User: The target is a DUF3277 family protein, with this sequence: MQSMTTYDAKEVSTIIDNVVQFGFQDGDMVSFSKDNSYIEVQTDAQGQSSAAKNNDNLGTFTINLSQNSPCNKQLMALANGRKEFAISVTHSTEKAWASKAYIEKTPDGSFGKGVPTRSYTIKALDYKHEYN

The starting design is a 75-residue minibinder: SEEERRNMRTIRRLARRFERVAQGASNKVQAKYSAQGEAYLDRRLAYNDDPDGSNAELRRIFKMADDYLDAIEAN

Predicted starting complex, target first:
């Protein structure tokens, strides 16, 4: 069995609006999650439990660019224009993607000694995630 | 179409190359070629906004990306 560090060195590719992203900040470059649980469980005042399926496909991507990444120009334009776009994040083991996504807002800004991070929150309306 | 599939293969190849080459490069090397990276990206984004953009133009822009990455990789 190969070690996790060997397999985890595989590349992660992020494509936004058909444009390859680069200039990520060190550490966590991109993350993705489904916003809501597939199953909601509730217990009423009498102790009876029920479960309901949640059919929404809302998801969230977080993109962490270095402040000096050229890609900030693209993402700022998409955010300010409130443009709908496609996003995919692909690794050899899994893929998360959406065809209808929006940047929620422009990132918080800061300046300091080191190169700061610019983080974008991307809301997806048709979030999909598969293990390969 | 075949052109669309070919373009998508090139985009995926570039994505892997950007991650391997550009993300792995030192801050000094990335800064040295930052103007070239910006020039590529300006052309690439203008292409996305051009409804009449040709496939030949897109292929030239893809070459700009490879040229940028070649410059980084050589240092």
């Amino acid at each position: 069995m190969q070690s996790m560090t060997t397999y985890d060195a595989k590349e992660v590719s992020t494509i936004i609006d058909n444009v390859v992203q680069f200039g990520f900040q060190d550490g966590d470059m991109v993350s993705f999650s489904k916003d809501n649980s597939y199953i909601e469980v509730q217990t009423d005042a009498q102790g009876q439990s029920s479960a309901a399926k949640n059919n929404d496909n809302l998801g969230t991507f977080t993109i962490n660019l270095s402040q000096n990444s050229p890609c900030n120009k693209q993402l700022m334009a998409l955010a300010n224009g409130r443009k709908e776009f496609a996003i995919s994040v692909t690794h050899s083991t899994e893929k998360a993607w959406a065809s209808k996504a929006y940047i929620e807002k422009t990132p918080d800004g800061s300046f300091g000694k080191g190169v700061p991070t610019r983080s974008y929150t991307i809301k997806a309306l048709d979030y999909k995630h598969e293990y390969n | 179409s075949e052109e669309e599939r070919r373009n998508m293969r090139t985009i995926r190849r570039l994505a892997r190359r950007f991650e391997r080459v550009a993300q792995g490069a030192s801050n000094k090397v990335q800064a040295k070629y930052s103007a070239q990276g910006e020039a590529y990206l300006d052309r690439r984004l203008a292409y996305n906004d051009d409804p009449d953009g040709s496939n030949a133009e897109l292929r030239r822009i893809f070459k700009m990306a490879d040229d940028y990455l070649d410059a980084i990789e050589a240092n």

How does it sit on the target?

Advisor: All structures and outcomes here are computed, and none is measured. On binder helix 1, I11, A15 and F18 cover target I15, V20 and F22, while binder E19 meets target E11 and binder Q23 reaches target F24 and M29. On helix 2, L41, D42 and L45 face the target helix spanning P70 to Q74, and binder R44 and N48 hydrogen-bond to a target loop. Helix 3 rests Y68 against target F22. This design is the first reference, meaning the best so far, on which each candidate is built.

User: Would N48Y hurt how this binder sticks to the target?

Advisor: Yes, it's predicted to hurt. Binder N48 hydrogen-bonds to the backbone of target D17, and a bulky tyrosine may be unable to keep that bond. The candidate has no reliable bound pose to confirm this.

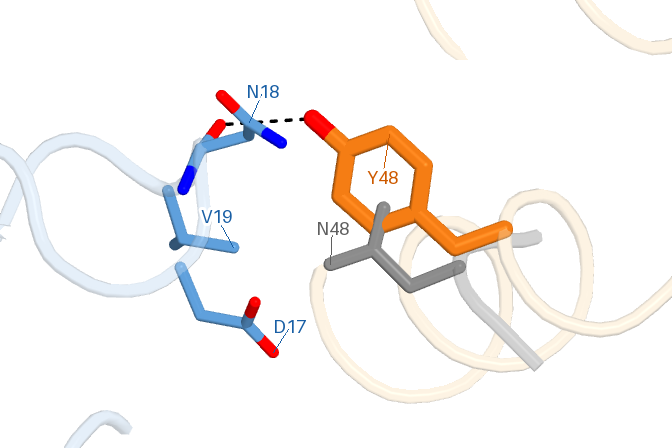
N48Y beside target D17, N18 and V19, with the old side chain gray, the new one orange and target residues blue. Dashes in these pictures mark polar contacts in a single prediction; some don't hold up in repeat predictions, and the text doesn't count them.

User: Does E19D/L41K make the binder stickier?

Advisor: No, far less sticky in the prediction, and its placement is uncertain. Aspartate shortens the side chain that meets target E11, while lysine puts a charge where binder L41 lies against target P70 and C71. Either substitution could be responsible.

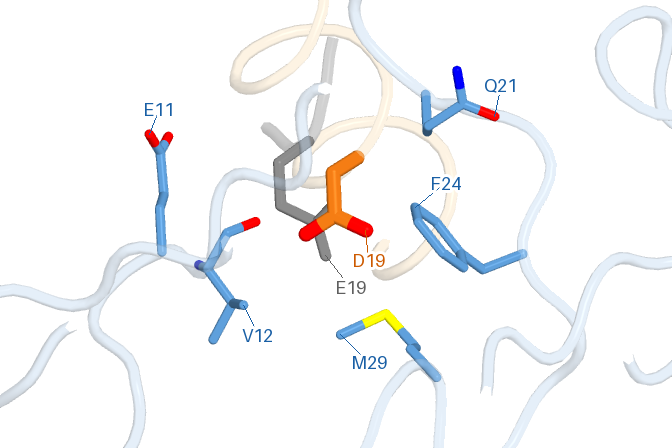
E19D, laid onto the reference's pose, near target E11, V12, Q21, F24 and M29.

User: Does L45H/N48I give the target a stronger partner than the reference?

Advisor: No, a much weaker one is expected. Binder L45, against target Q74, becomes more polar, and isoleucine cannot make the side-chain hydrogen bond that asparagine can offer target D17. Both are plausible costs, though the new contacts are unresolved.

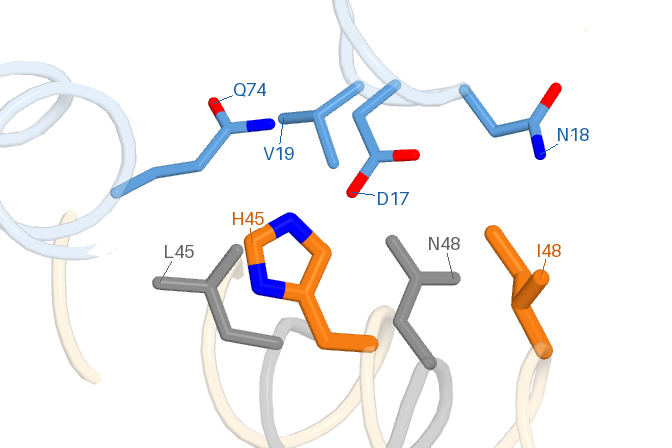
L45H/N48I with target D17, N18, V19 and Q74.

User: With R6D/R44W, would the binder hold on more firmly?

Advisor: No, far less firmly, as modelled, with no dependable pose. Binder R44 hydrogen-bonds to the backbone of target N18 and leans on target V19, an arrangement tryptophan may disrupt. Binder R6, on helix 1, has no lasting target contact.

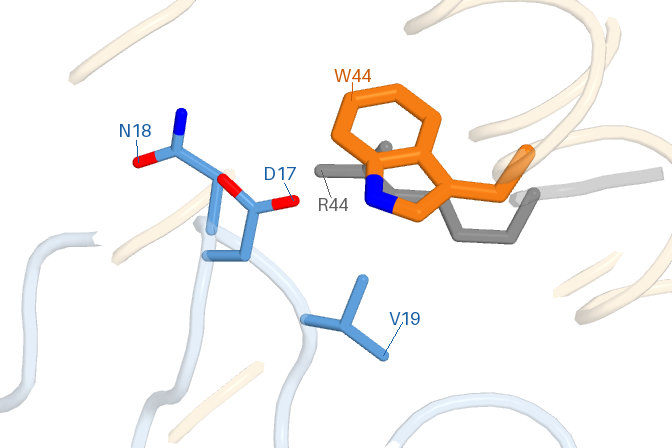
R44W, from R6D/R44W, with target D17, N18 and V19.

User: Weaker or stronger: the binder with R44W alone?

Advisor: Weaker, by prediction, and again not reliably placed. Arginine's long, flexible hydrogen-bond donor probably suits the target backbone at N18 better than a rigid ring. The loss is smaller than with R6D/R44W, suggesting that R6D adds a cost the contacts don't explain.

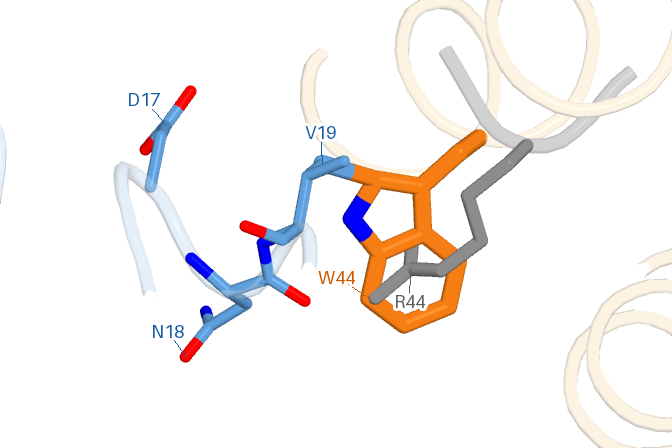
R44W with target D17, N18 and V19.

User: My colleague thinks L45S binds more poorly than the reference. Is that so?

Advisor: Yes, the prediction agrees with your colleague. No trustworthy pose emerges, but a small polar serine likely loses the surface that binder L45 presses against target Q74.

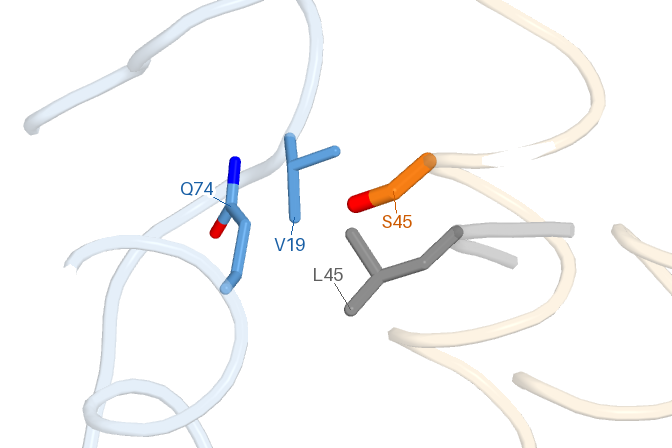
L45S with target V19 and Q74.

User: Would I11L/R44Y hurt binding?

Advisor: Yes, it's expected to hurt, so the starting design remains the reference. Leucine reshapes the side chain touching target I15, and tyrosine replaces the arginine bonded to target N18. The pose is unsettled, and this pair cannot separate the effects.

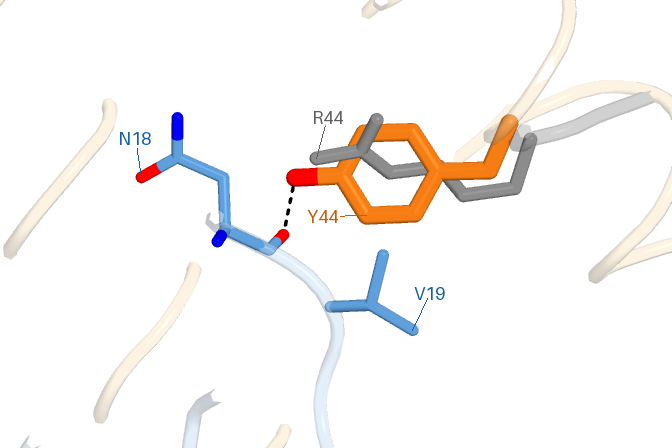
R44Y with target N18 and V19.

User: Does Q23E/N27K make the binder stickier?

Advisor: Yes, it's predicted to be stickier, and it becomes the reference. Binder Q23 hydrogen-bonds to the backbone of target F24 and touches target M29. Its replacement, E23, bonds to the backbone of target G23 instead, staying against F24 but leaving M29. On binder helix 2, N27 has no steady contact, whereas K27 takes over the bond to target F24 and forms a salt bridge with target D26. Binder Y40 also gains contact with target F22. The new charge pair plausibly helps, but neither substitution is tested alone.

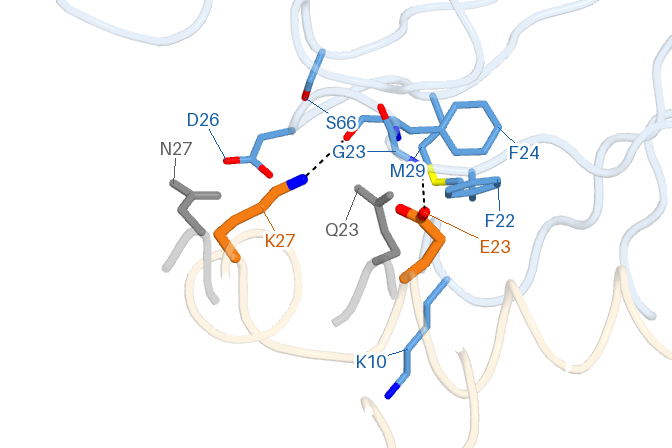
Q23E/N27K with target residues including G23, F24, D26 and M29.

User: Does A15Y give the target a stronger partner than this reference?

Advisor: No, a far weaker one, as computed. Binder A15 sits against target I15 and V20, with its backbone hydrogen-bonded to target S13. So close an approach probably leaves no room for tyrosine, though the candidate's own placement is uncertain.

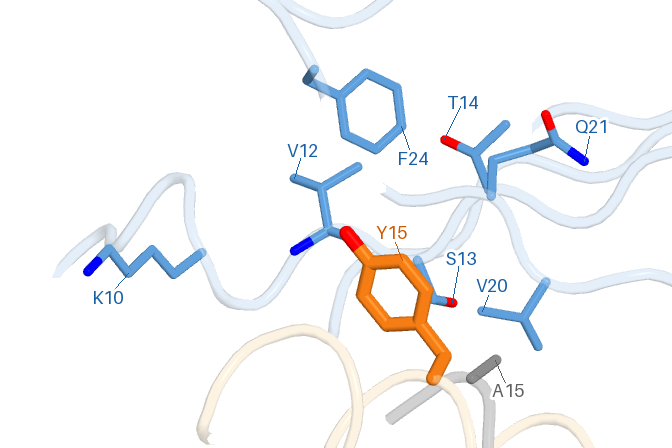
A15Y with target residues including V12, S13, T14 and V20.

User: With I11L alone, would the binder hold on more firmly?

Advisor: No, it's predicted to hold far less firmly, and it finds no convincing pose. Leucine is about as hydrophobic as isoleucine but branches farther from the backbone, so the fit against target I15 appears to depend on shape.

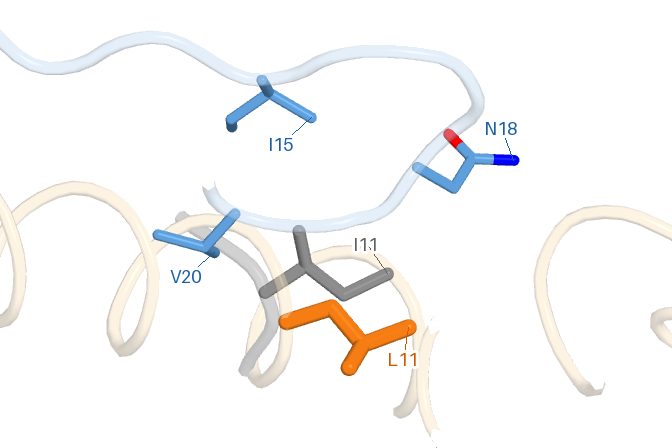
I11L, laid onto the reference's pose, near target I15, N18 and V20.

User: Weaker or stronger: the binder with A22Y?

Advisor: Much stronger in the prediction, and A22Y joins Q23E/N27K in the reference. Binder A22, on helix 1, makes no steady contact, while Y22 lies against target F22 and G23. Glycine leaves the loop backbone exposed, which probably suits a flat ring. That seems to outweigh the losses: binder E19 leaves target V12, binder E23 no longer rests on target F24, and binder K27 loses its bond to that residue's backbone.

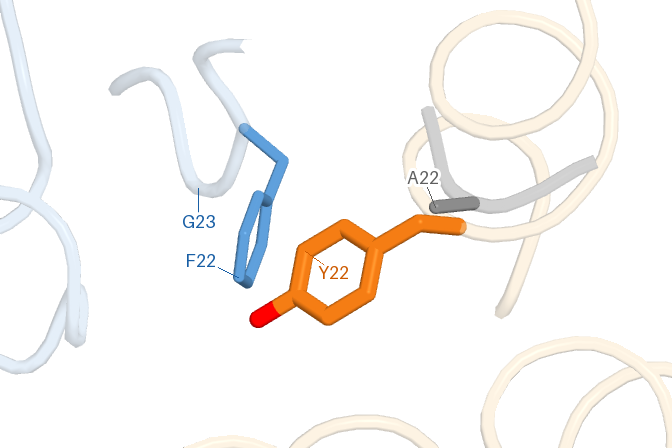
A22Y with target F22 and G23.

User: Is it true, as my colleague suspects, that R12W/Y22V binds more poorly than the reference?

Advisor: Yes, predicted binding is poorer. Binder position 12 only grazes target I15 with either side chain. Binder V22 keeps target F22 but loses G23, and restored contacts from binder E23 and K27 to target F24 don't compensate. The missing ring is the likelier cause, though it isn't isolated.

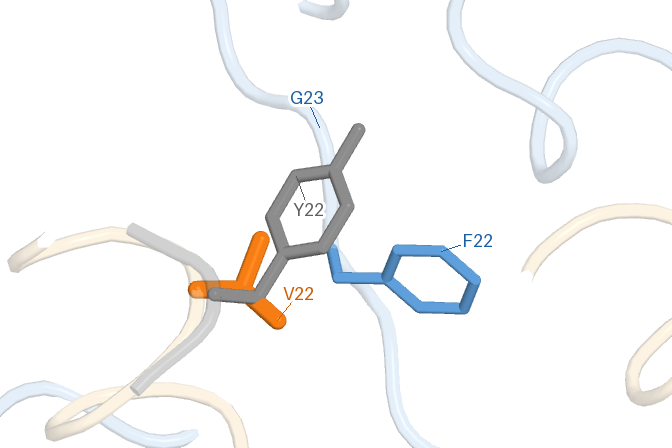
Y22V with target F22 and G23.

User: Would I11V/L41F hurt how the binder sticks?

Advisor: No, the prediction shows no real effect, and the reference stays. Binder V11, branched near the backbone like isoleucine, still meets target I15. Binder F41 keeps target P70 and C71 and adds V19, F22 and Q74, while binder E19 regains target V12. Broader contact brings no net gain here, though the substitutions could be offsetting each other.

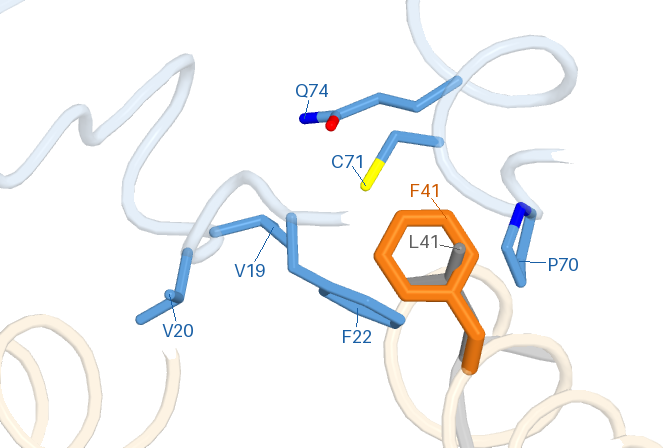
L41F with target V19, V20, F22, P70, C71 and Q74.

User: Does F18I/R44T make the binder stickier?

Advisor: No, it's modelled as far less sticky. Binder I18 still touches target V20 and F22, but without an aromatic ring. Binder T44 keeps target V19 and loses the backbone bond to target N18, probably for lack of reach. Binder I11 also leaves target I15. New contacts from binder E38 and D42 to target K73, and from binder L45 to target A77, don't rescue the pair.

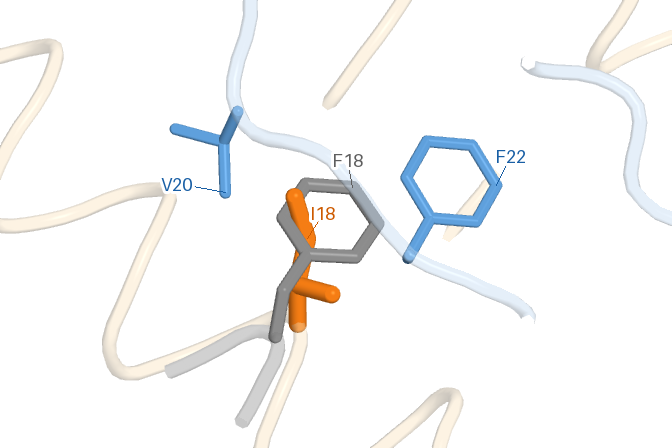
F18I with target V20 and F22.

User: Does E19L/Y22I give the target a stronger partner?

Advisor: No, a much weaker one is predicted. In the reference, binder E19 touches target K10 and hydrogen-bonds to its backbone. Leucine gives up that bond while spreading over target K10, E11, V12 and M29. Binder I22, like valine, keeps target F22 but misses G23. Either loss may contribute.

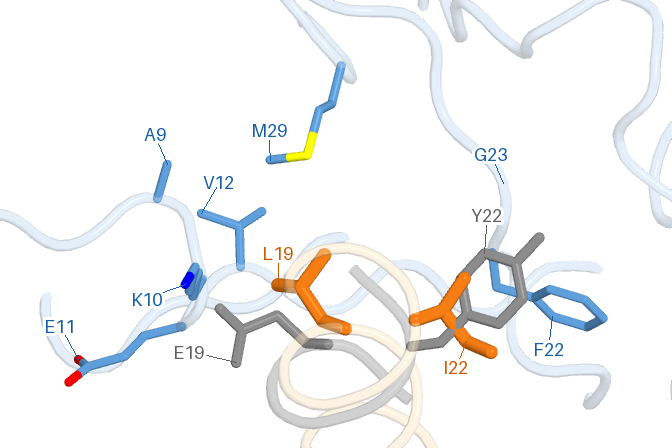
E19L/Y22I with target residues including K10, E11, V12, F22, G23 and M29.

User: With D42S, would the binder hold on more firmly?

Advisor: No, about as firmly as before, by prediction, so it isn't kept. Binder D42 forms a salt bridge with target K73, while serine has no stable contact. The bridge seems to add little, perhaps because water competes for both charges.

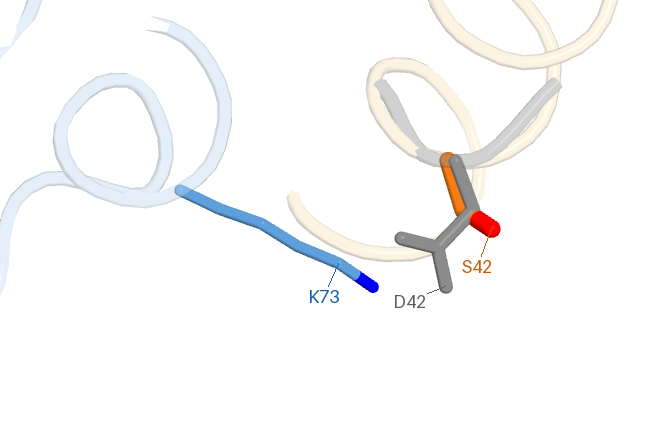
D42S with target K73.

User: Weaker or stronger: the binder with R12W/E19N?

Advisor: Neither, as computed, and the reference is unchanged. Where binder R12 only brushes target I15, W12 now lies against target S13, I15 and T90. Binder N19 keeps the interactions with target K10 and adds hydrogen bonds to target S13 and the V12 backbone. The contacts don't explain the lack of gain.

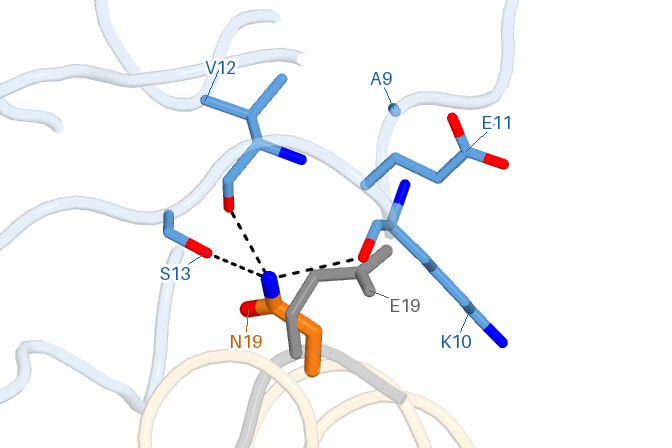
E19N with target A9, K10, E11, V12 and S13.

User: My colleague expects E19W/L41M to bind more poorly than the reference. Does it?

Advisor: No, it's predicted to bind more strongly, and both substitutions are kept. Binder W19 trades the bond to target K10 for contact with target E11, V12 and M29. Binder M41 retains target P70 and C71 and extends to V19 and F22. Binder A15, R16 and Y40 also settle against target S13, E11 and F22, respectively. A broad ring and a flexible nonpolar chain plausibly fit these largely hydrophobic patches, but neither earns the credit alone.

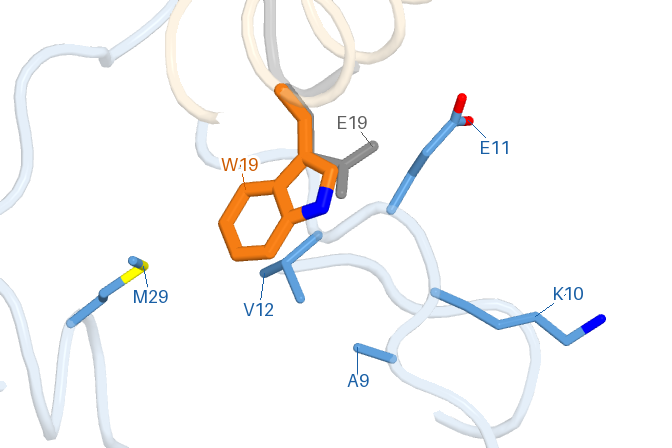
E19W with target A9, K10, E11, V12 and M29.

User: Which design comes out best overall?

Advisor: The one carrying E19W/A22Y/Q23E/N27K/L41M: SEEERRNMRTIRRLARRFWRVYEGASKKVQAKYSAQGEAYMDRRLAYNDDPDGSNAELRRIFKMADDYLDAIEAN

It is predicted to bind far better than the start, with a confidently modelled interface.

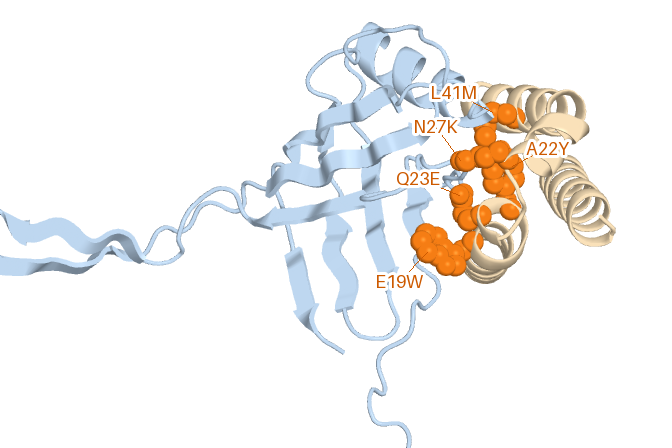
The whole final complex, with the target pale blue, the binder pale orange and side chains that differ from the start as orange spheres.

User: What does this target want from a binder?

Advisor: The predictions favor nonpolar cover around target I15, V19, V20 and F22, supplied by binder I11, A15, F18, Y22, Y40, M41 and Y68. The clearest single gain is tyrosine at binder position 22, over target F22 and G23. Nearby, they favor a small residue at binder position 15 and isoleucine, or possibly valine, at 11.

On helix 2, they favor keeping R44 and N48 for hydrogen bonds to the target backbone at N18 and D17, and binder L45 against target Q74. Binder W19 with M41, and E23 with K27, are supported only as pairs, the first broadening nonpolar contact and the second engaging the target loop from G23 to D26. Binder D42's salt bridge appears dispensable.

In the binder, the predictions argue against tyrosine at 15 or 48, leucine at 11, tryptophan at 44 and serine at 45. Paired substitutions also cast doubt on lysine at 41, isoleucine at 18 and branched aliphatic residues at 22. They seem to reward side chains that fit each patch, since extra contacts alone often bring no predicted gain.